# An antibody Fv against ribonuclease P protein component 1

The starting design was an antibody Fv modelled on ribonuclease P protein component 1 from Asgard archaea, covering a short helix and the neighbouring strands and loops.

Target sequence: MTITPRNLIGHELVGLKAHVCDSRDPTLICRSGKIIGESKEMITLDTDTGNVLLPKSVCVFDITLPDRTVVRVDGEYLQGRPEDRLKKRLSRRW

Starting design: VH: EVQLVESGAEVKKPGSSVKVSCKASGYTFTSYTYHWVRQAPGQGLEWMGGIVPSTGKAYYAQKFQGRVTITADESTSTAYMELSSLRSEDTAVYYCARPAESVGNGLLVWGQGTTVTVSS VL: QSALTQPASVSGSLGQSVTISCTGTSSNIGGYFGFSWYQQHPGKAPNLMIYETNRQSGVSNRFSGSKSGNTASLTISGLQAEDEADYYCSSFDISKGVVFGGGTKLTVL

Antibody residues carry H: (heavy) or L: (light), target residues have no prefix, and numbering is sequential along each chain. H:Thr33, H:His35, H:Trp47, H:Val52, H:Tyr59 and H:Pro99 surrounded the target's Pro26, Thr27 and Ile29, while H:Lys57 formed a salt bridge with Asp22. CDR-H3 ran past Arg31 and Thr49, and the light chain met Arg24, Asp25, Glu41 and Val58.

All structures and binding effects here are model predictions, and experiments might show otherwise. Each round mutated the best design so far, called the reference.

## The light-chain loops and CDR-H3

Round 1 tested L:Tyr32→Phe/L:Ile94→Ala. The tyrosine lay against Glu41, and the isoleucine rested on Arg24 and hydrogen-bonded to it through its backbone. The pair was predicted to be very harmful. No reliable pose emerged, so the missing hydroxyl and the shortened side chain both remained possible causes.

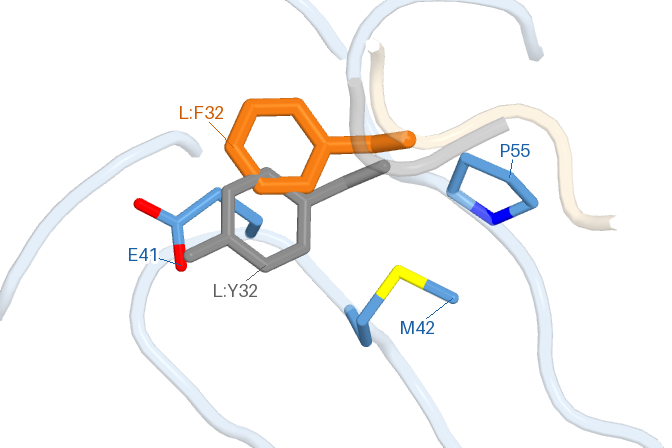
L:Tyr32→Phe beside Glu41, Met42 and Pro55, with the old side chain gray, the new one orange and target residues blue. Throughout, dashed lines are the polar contacts of just the one model drawn; some don't hold up in repeat predictions, and the text doesn't count them.

Round 2 made H:Ser102→Gln, at a serine that sat against Gly50. The variant was expected to be a weaker binder. It could not be placed with confidence, leaving the reason unclear.

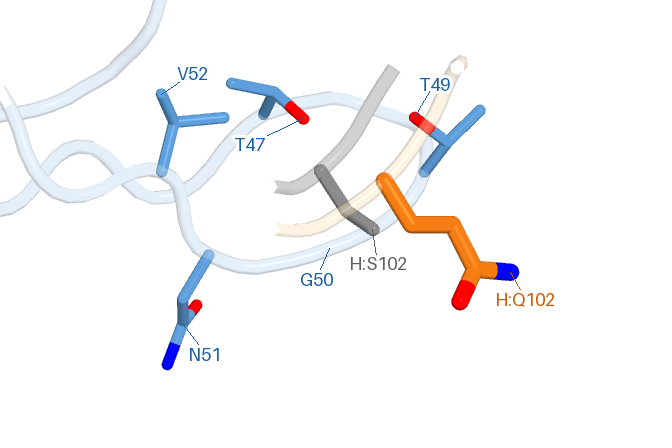
H:Ser102→Gln near target Thr49, Gly50 and Asn51.

Round 3 combined H:Val103→Lys/L:Phe92→Tyr. The valine grazed Asn51, Val52 and Leu53, while the phenylalanine contacted Arg24, Asp25 and Val58. The mutations were expected to reduce affinity. Both added polarity at hydrophobic positions, but without a trustworthy structure that explanation stayed tentative.

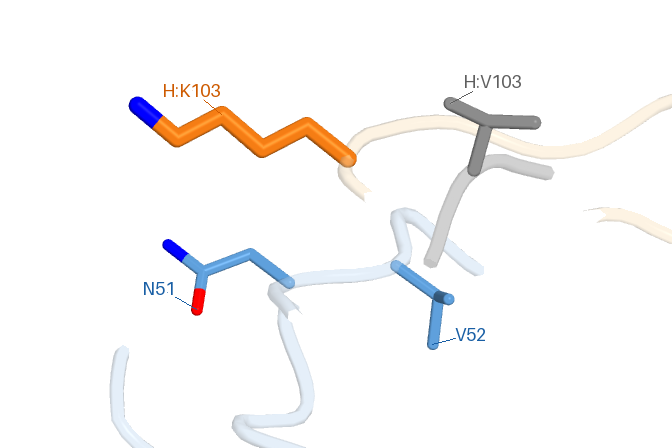
H:Val103→Lys beside target Asn51 and Val52.

Round 4 introduced H:Glu101→Gln/L:Val98→Leu. The glutamate leaned on Thr49, and the valine only brushed Asp25 and Thr27. The modelled interface improved greatly, and this variant became the reference. H:Gln101 hydrogen-bonded to the backbones of Cys30 and Ser32, bonded to Arg31 through its own backbone, and nestled against Arg31 and Thr47. H:Ser102 gained a hydrogen bond to Thr49, while L:Leu98 hardly reached Thr27. Unlike a carboxylate, an amide can donate hydrogen bonds as well as accept them, which suits exposed backbone. Glutamine was thus the likelier contributor, though this round alone could not separate the two mutations.

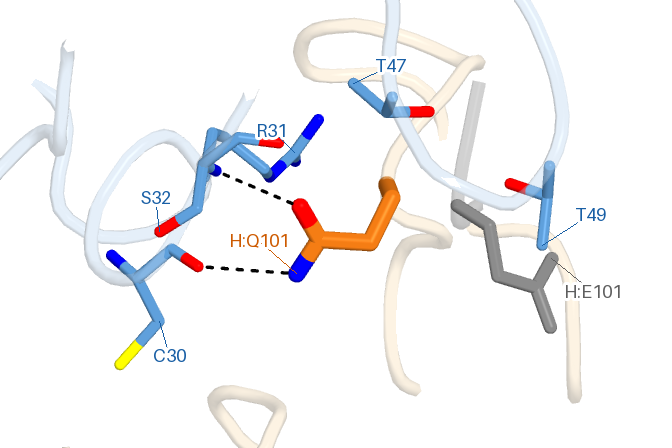
H:Glu101→Gln among target Cys30, Arg31, Ser32, Thr47 and Thr49.

Round 5 tried L:Tyr32→Asn, where the ring now touched both Glu41 and Met42. The mutation was predicted to be harmless but brought no gain, so it was not kept. Asparagine merely skimmed Glu41 and Pro55, suggesting that the ring's packing contributed little.

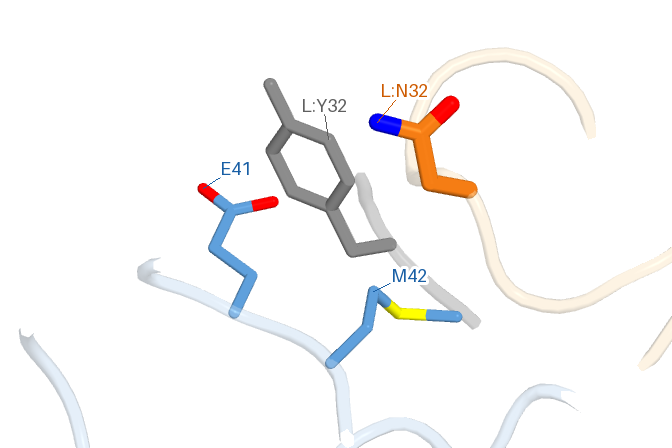
L:Tyr32→Asn beside target Glu41 and Met42.

## Around target Arg31 and Thr49

Round 6 made H:Gln101→Glu/H:Ser102→Val. The glutamine was bonded to the stretch from Cys30 to Ser32, and the serine was bonded to Thr49 and touched Gly50. A much weaker binder was predicted. Its pose was uncertain, but both mutations removed side-chain hydrogen-bond donors, a plausible cause.

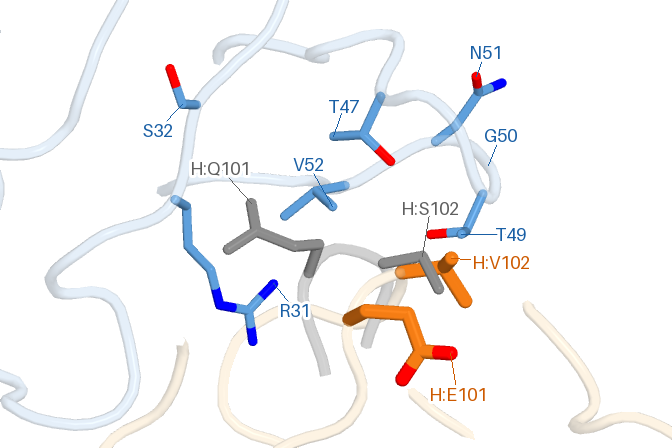
H:Gln101→Glu/H:Ser102→Val near target Arg31, Ser32, Thr49 and Gly50.

Round 7 paired H:Gln101→Glu/L:Phe33→Tyr, changing the same glutamine and a phenylalanine that rested on Val58. The modelled interface deteriorated sharply. Tyrosine kept the Val58 contact, but glutamate left Cys30, Arg31 and Ser32 to bond with Thr49. H:Ser102 lost its own bond to Thr49, and H:Asn105 picked up a contact with Thr27. These shifts pointed to the glutamate as the likelier cause.

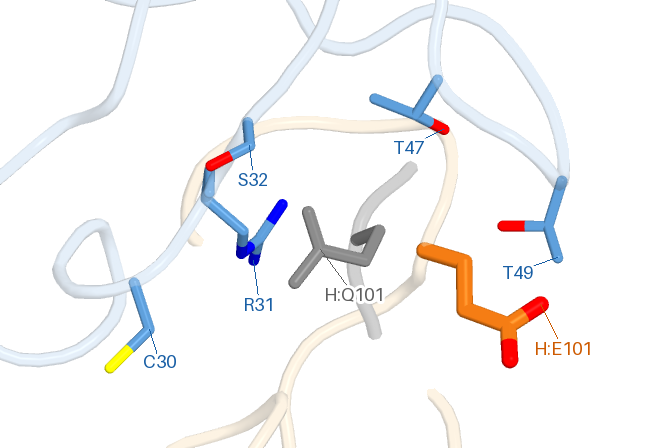
H:Gln101→Glu with target Cys30, Arg31, Ser32 and Thr49.

Round 8 tested H:Gly104→Ala, at a glycine whose backbone hydrogen-bonded to Arg31. Predicted affinity stayed about the same, and the reference was retained. Alanine made only glancing contact with Arg31, Val52 and Leu53. The backbone bond disappeared, as did one between H:Asn105 and Asp25, so neither seemed essential.

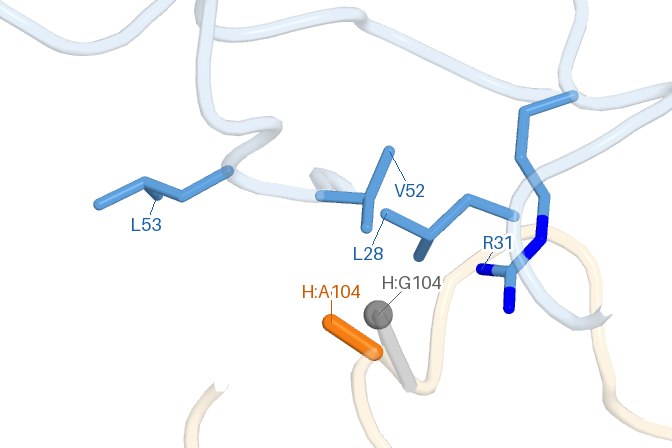
H:Gly104→Ala near target Leu28, Arg31, Val52 and Leu53.

Round 9 made H:Gln101→Ala, trimming the side chain that reached Cys30 and Ser32. This was expected to reduce affinity substantially. Alanine kept the backbone bond to Arg31 and touched Thr49, but the bonds to Cys30 and Ser32 were gone. Again H:Ser102 lost its Thr49 bond and H:Asn105 met Thr27. As a single mutation, this indicated that glutamine offered more than the absence of a negative charge, probably through its amide.

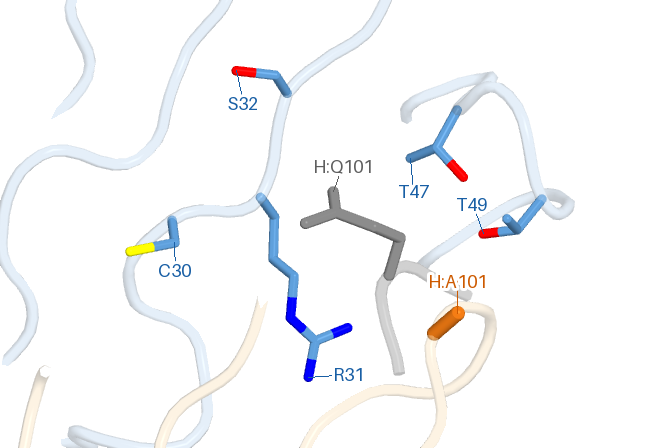
H:Gln101→Ala with target Cys30, Arg31, Ser32 and Thr49.

Round 10 introduced H:Ala100→Asp, where alanine engaged the target only through a backbone bond to Arg31. The mutation was predicted to be helpful and was carried into a new reference. Aspartate preserved that bond while also touching and hydrogen-bonding to Thr49. A short carboxylate is a good acceptor for a threonine hydroxyl, which probably explained the gain.

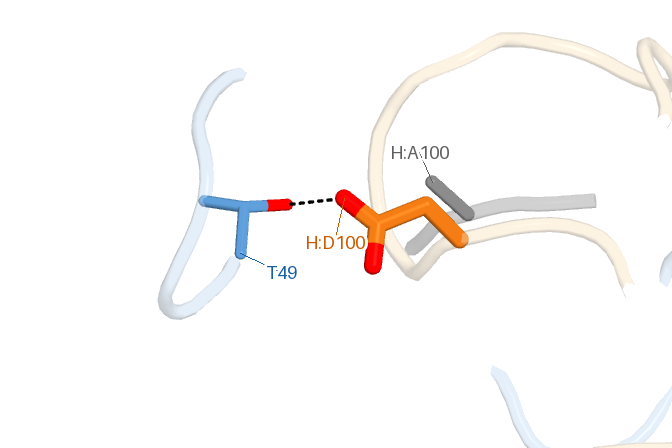
H:Ala100→Asp beside target Thr49.

## Target Arg24 to Ser32

Round 11 combined H:Asn105→Val/L:Ile94→Arg. The asparagine hydrogen-bonded to Asp25, and the isoleucine held Arg24 by packing and a backbone bond. The modelled interface deteriorated. Valine scarcely reached Asp25, and arginine lost the isoleucine's contacts while bringing a positive charge close to Arg24. H:Val103 gained a backbone bond to Arg31. Repulsion was a reasonable explanation, although neither mutation was tested alone.

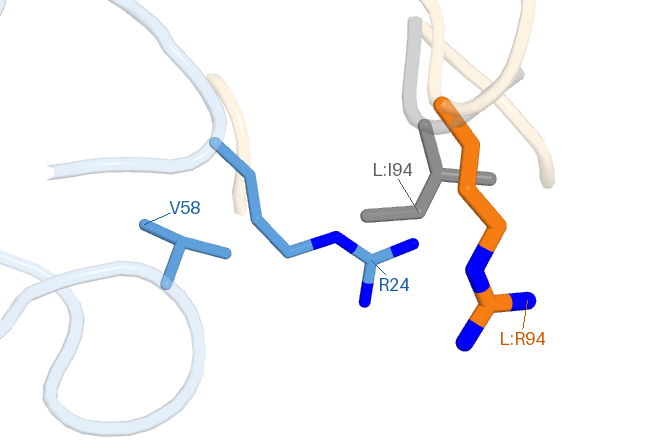
L:Ile94→Arg near target Arg24 and Val58.

Round 12 tried H:Gln101→Ala/L:Tyr32→Leu. The glutamine still bridged Cys30 and Ser32, and the tyrosine lay on Glu41. The pair was predicted to be harmful. Leucine contacted Glu41 and Met42, and H:Val103 gained a backbone bond to Arg31, but alanine retained only its own Arg31 bond and H:Asp100 lost its packing against Thr49. The new contacts apparently could not replace the amide.

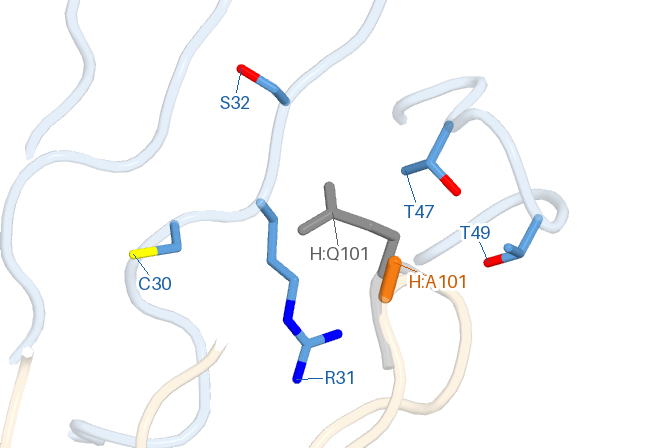
H:Gln101→Ala among target Cys30, Arg31, Ser32 and Thr47.

Round 13 made H:Gln101→Glu alone, exchanging the amide bonded to Cys30 and Ser32 for a similarly shaped carboxylate. The variant was expected to bind more weakly. Glutamate kept the Arg31 backbone bond and the Thr47 contact but lost Cys30 and Ser32. It bonded to Thr49, as H:Asp100 ceased to, and approached the negatively charged Asp48. Lost bonds, competition for Thr49 and repulsion may all have contributed.

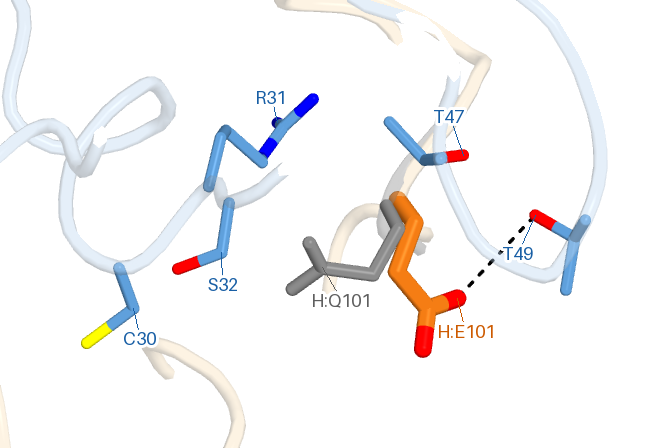
H:Gln101→Glu among target Cys30, Ser32, Thr47 and Thr49.

## CDR-H1 and the edges of the site

Round 14 tested H:Tyr32→Leu/H:Thr33→Leu. This heavy-chain tyrosine grazed Cys30, and the threonine sat against Ile29. The modelled interface deteriorated severely. The leucines kept those contacts, yet H:Val52 came away from Ile29 and H:Pro99 from Thr27. Extra bulk at H:33 may have disturbed the fit around the helix, though its effect was not isolated.

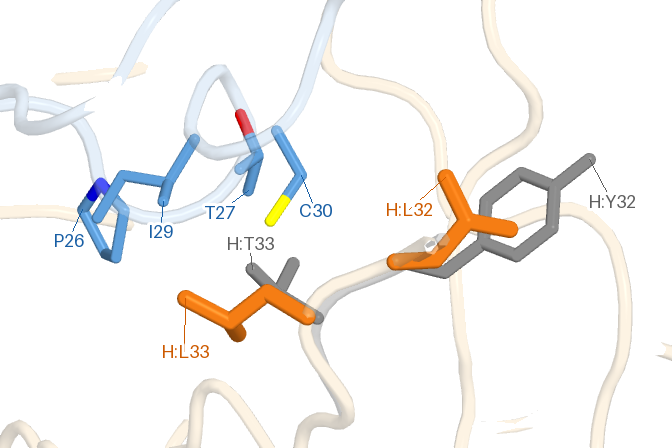
H:Tyr32→Leu/H:Thr33→Leu beside target Pro26, Thr27, Ile29 and Cys30.

Round 15 paired H:Tyr32→Asn/H:Ser102→Arg. The tyrosine brushed Cys30, while the serine hydrogen-bonded to Thr49 and lay against it and Gly50. The pair was predicted to be roughly neutral and was not adopted. Asparagine still brushed Cys30, arginine kept the packing without the hydrogen bonds, and H:Pro99 gained contact with Arg31. The contacts did not explain why arginine was tolerated here when glutamine had not been in the starting design.

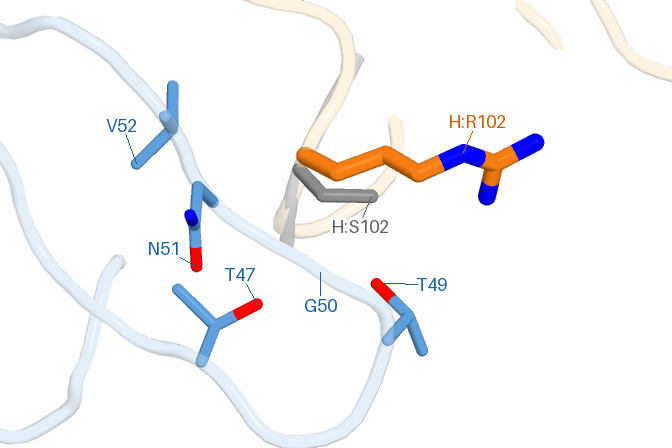
H:Ser102→Arg near target Thr49, Gly50 and Asn51.

Round 16 made L:Phe33→Tyr alone, at the ring resting on Val58. Affinity was expected to be essentially unchanged, and the reference stood. Tyrosine made the same contact, so its hydroxyl appeared to matter little, consistent with glutamate causing the loss in round 7.

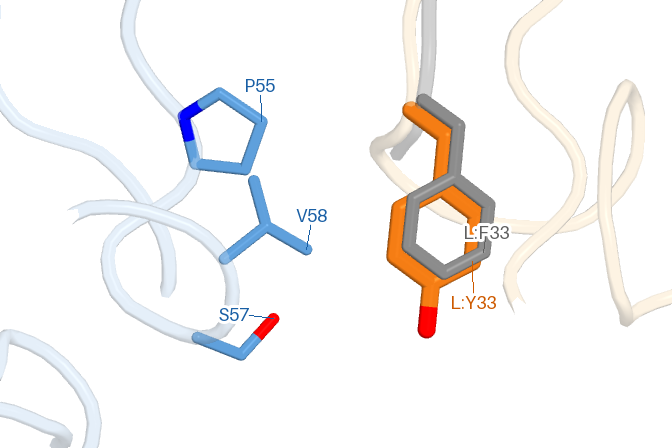
L:Phe33→Tyr beside target Pro55, Ser57 and Val58.

## The whole interface

The best design was the round 10 variant, carrying H:Ala100→Asp/H:Glu101→Gln/L:Val98→Leu. Its interface was modelled with confidence, and it was expected to be a much stronger binder than the start. The leucine's own contribution remained unknown.

Best design: VH: EVQLVESGAEVKKPGSSVKVSCKASGYTFTSYTYHWVRQAPGQGLEWMGGIVPSTGKAYYAQKFQGRVTITADESTSTAYMELSSLRSEDTAVYYCARPDQSVGNGLLVWGQGTTVTVSS VL: QSALTQPASVSGSLGQSVTISCTGTSSNIGGYFGFSWYQQHPGKAPNLMIYETNRQSGVSNRFSGSKSGNTASLTISGLQAEDEADYYCSSFDISKGLVFGGGTKLTVL

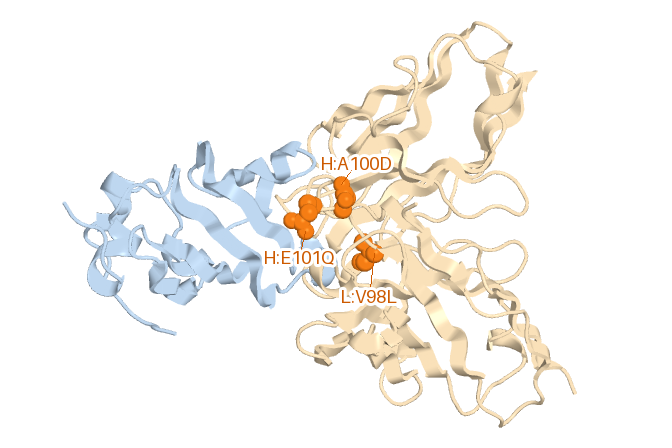
The whole complex, with the target pale blue, the binder pale orange and side chains that differ from the start as orange spheres.

Against this target, the predictions favored polar CDR-H3 side chains matched to specific partners: glutamine at H:101 for the backbone of Cys30 and Ser32, and aspartate at H:100 for Thr49. They also favored preserving the packing around Pro26, Thr27 and Ile29, with a small threonine at H:33, and keeping hydrophobic L:Phe92 and L:Ile94 against Arg24, although that evidence came from paired mutations. The bonds from H:Lys57 and H:Tyr59 to Asp22 persisted but were never tested.

L:32, L:33, H:32 and H:104 each tolerated a substitution without gain, while H:102 gave mixed results. The predictions argued most clearly against glutamate or alanine at H:101, and more tentatively against added bulk beside the helix or a positive charge next to Arg24.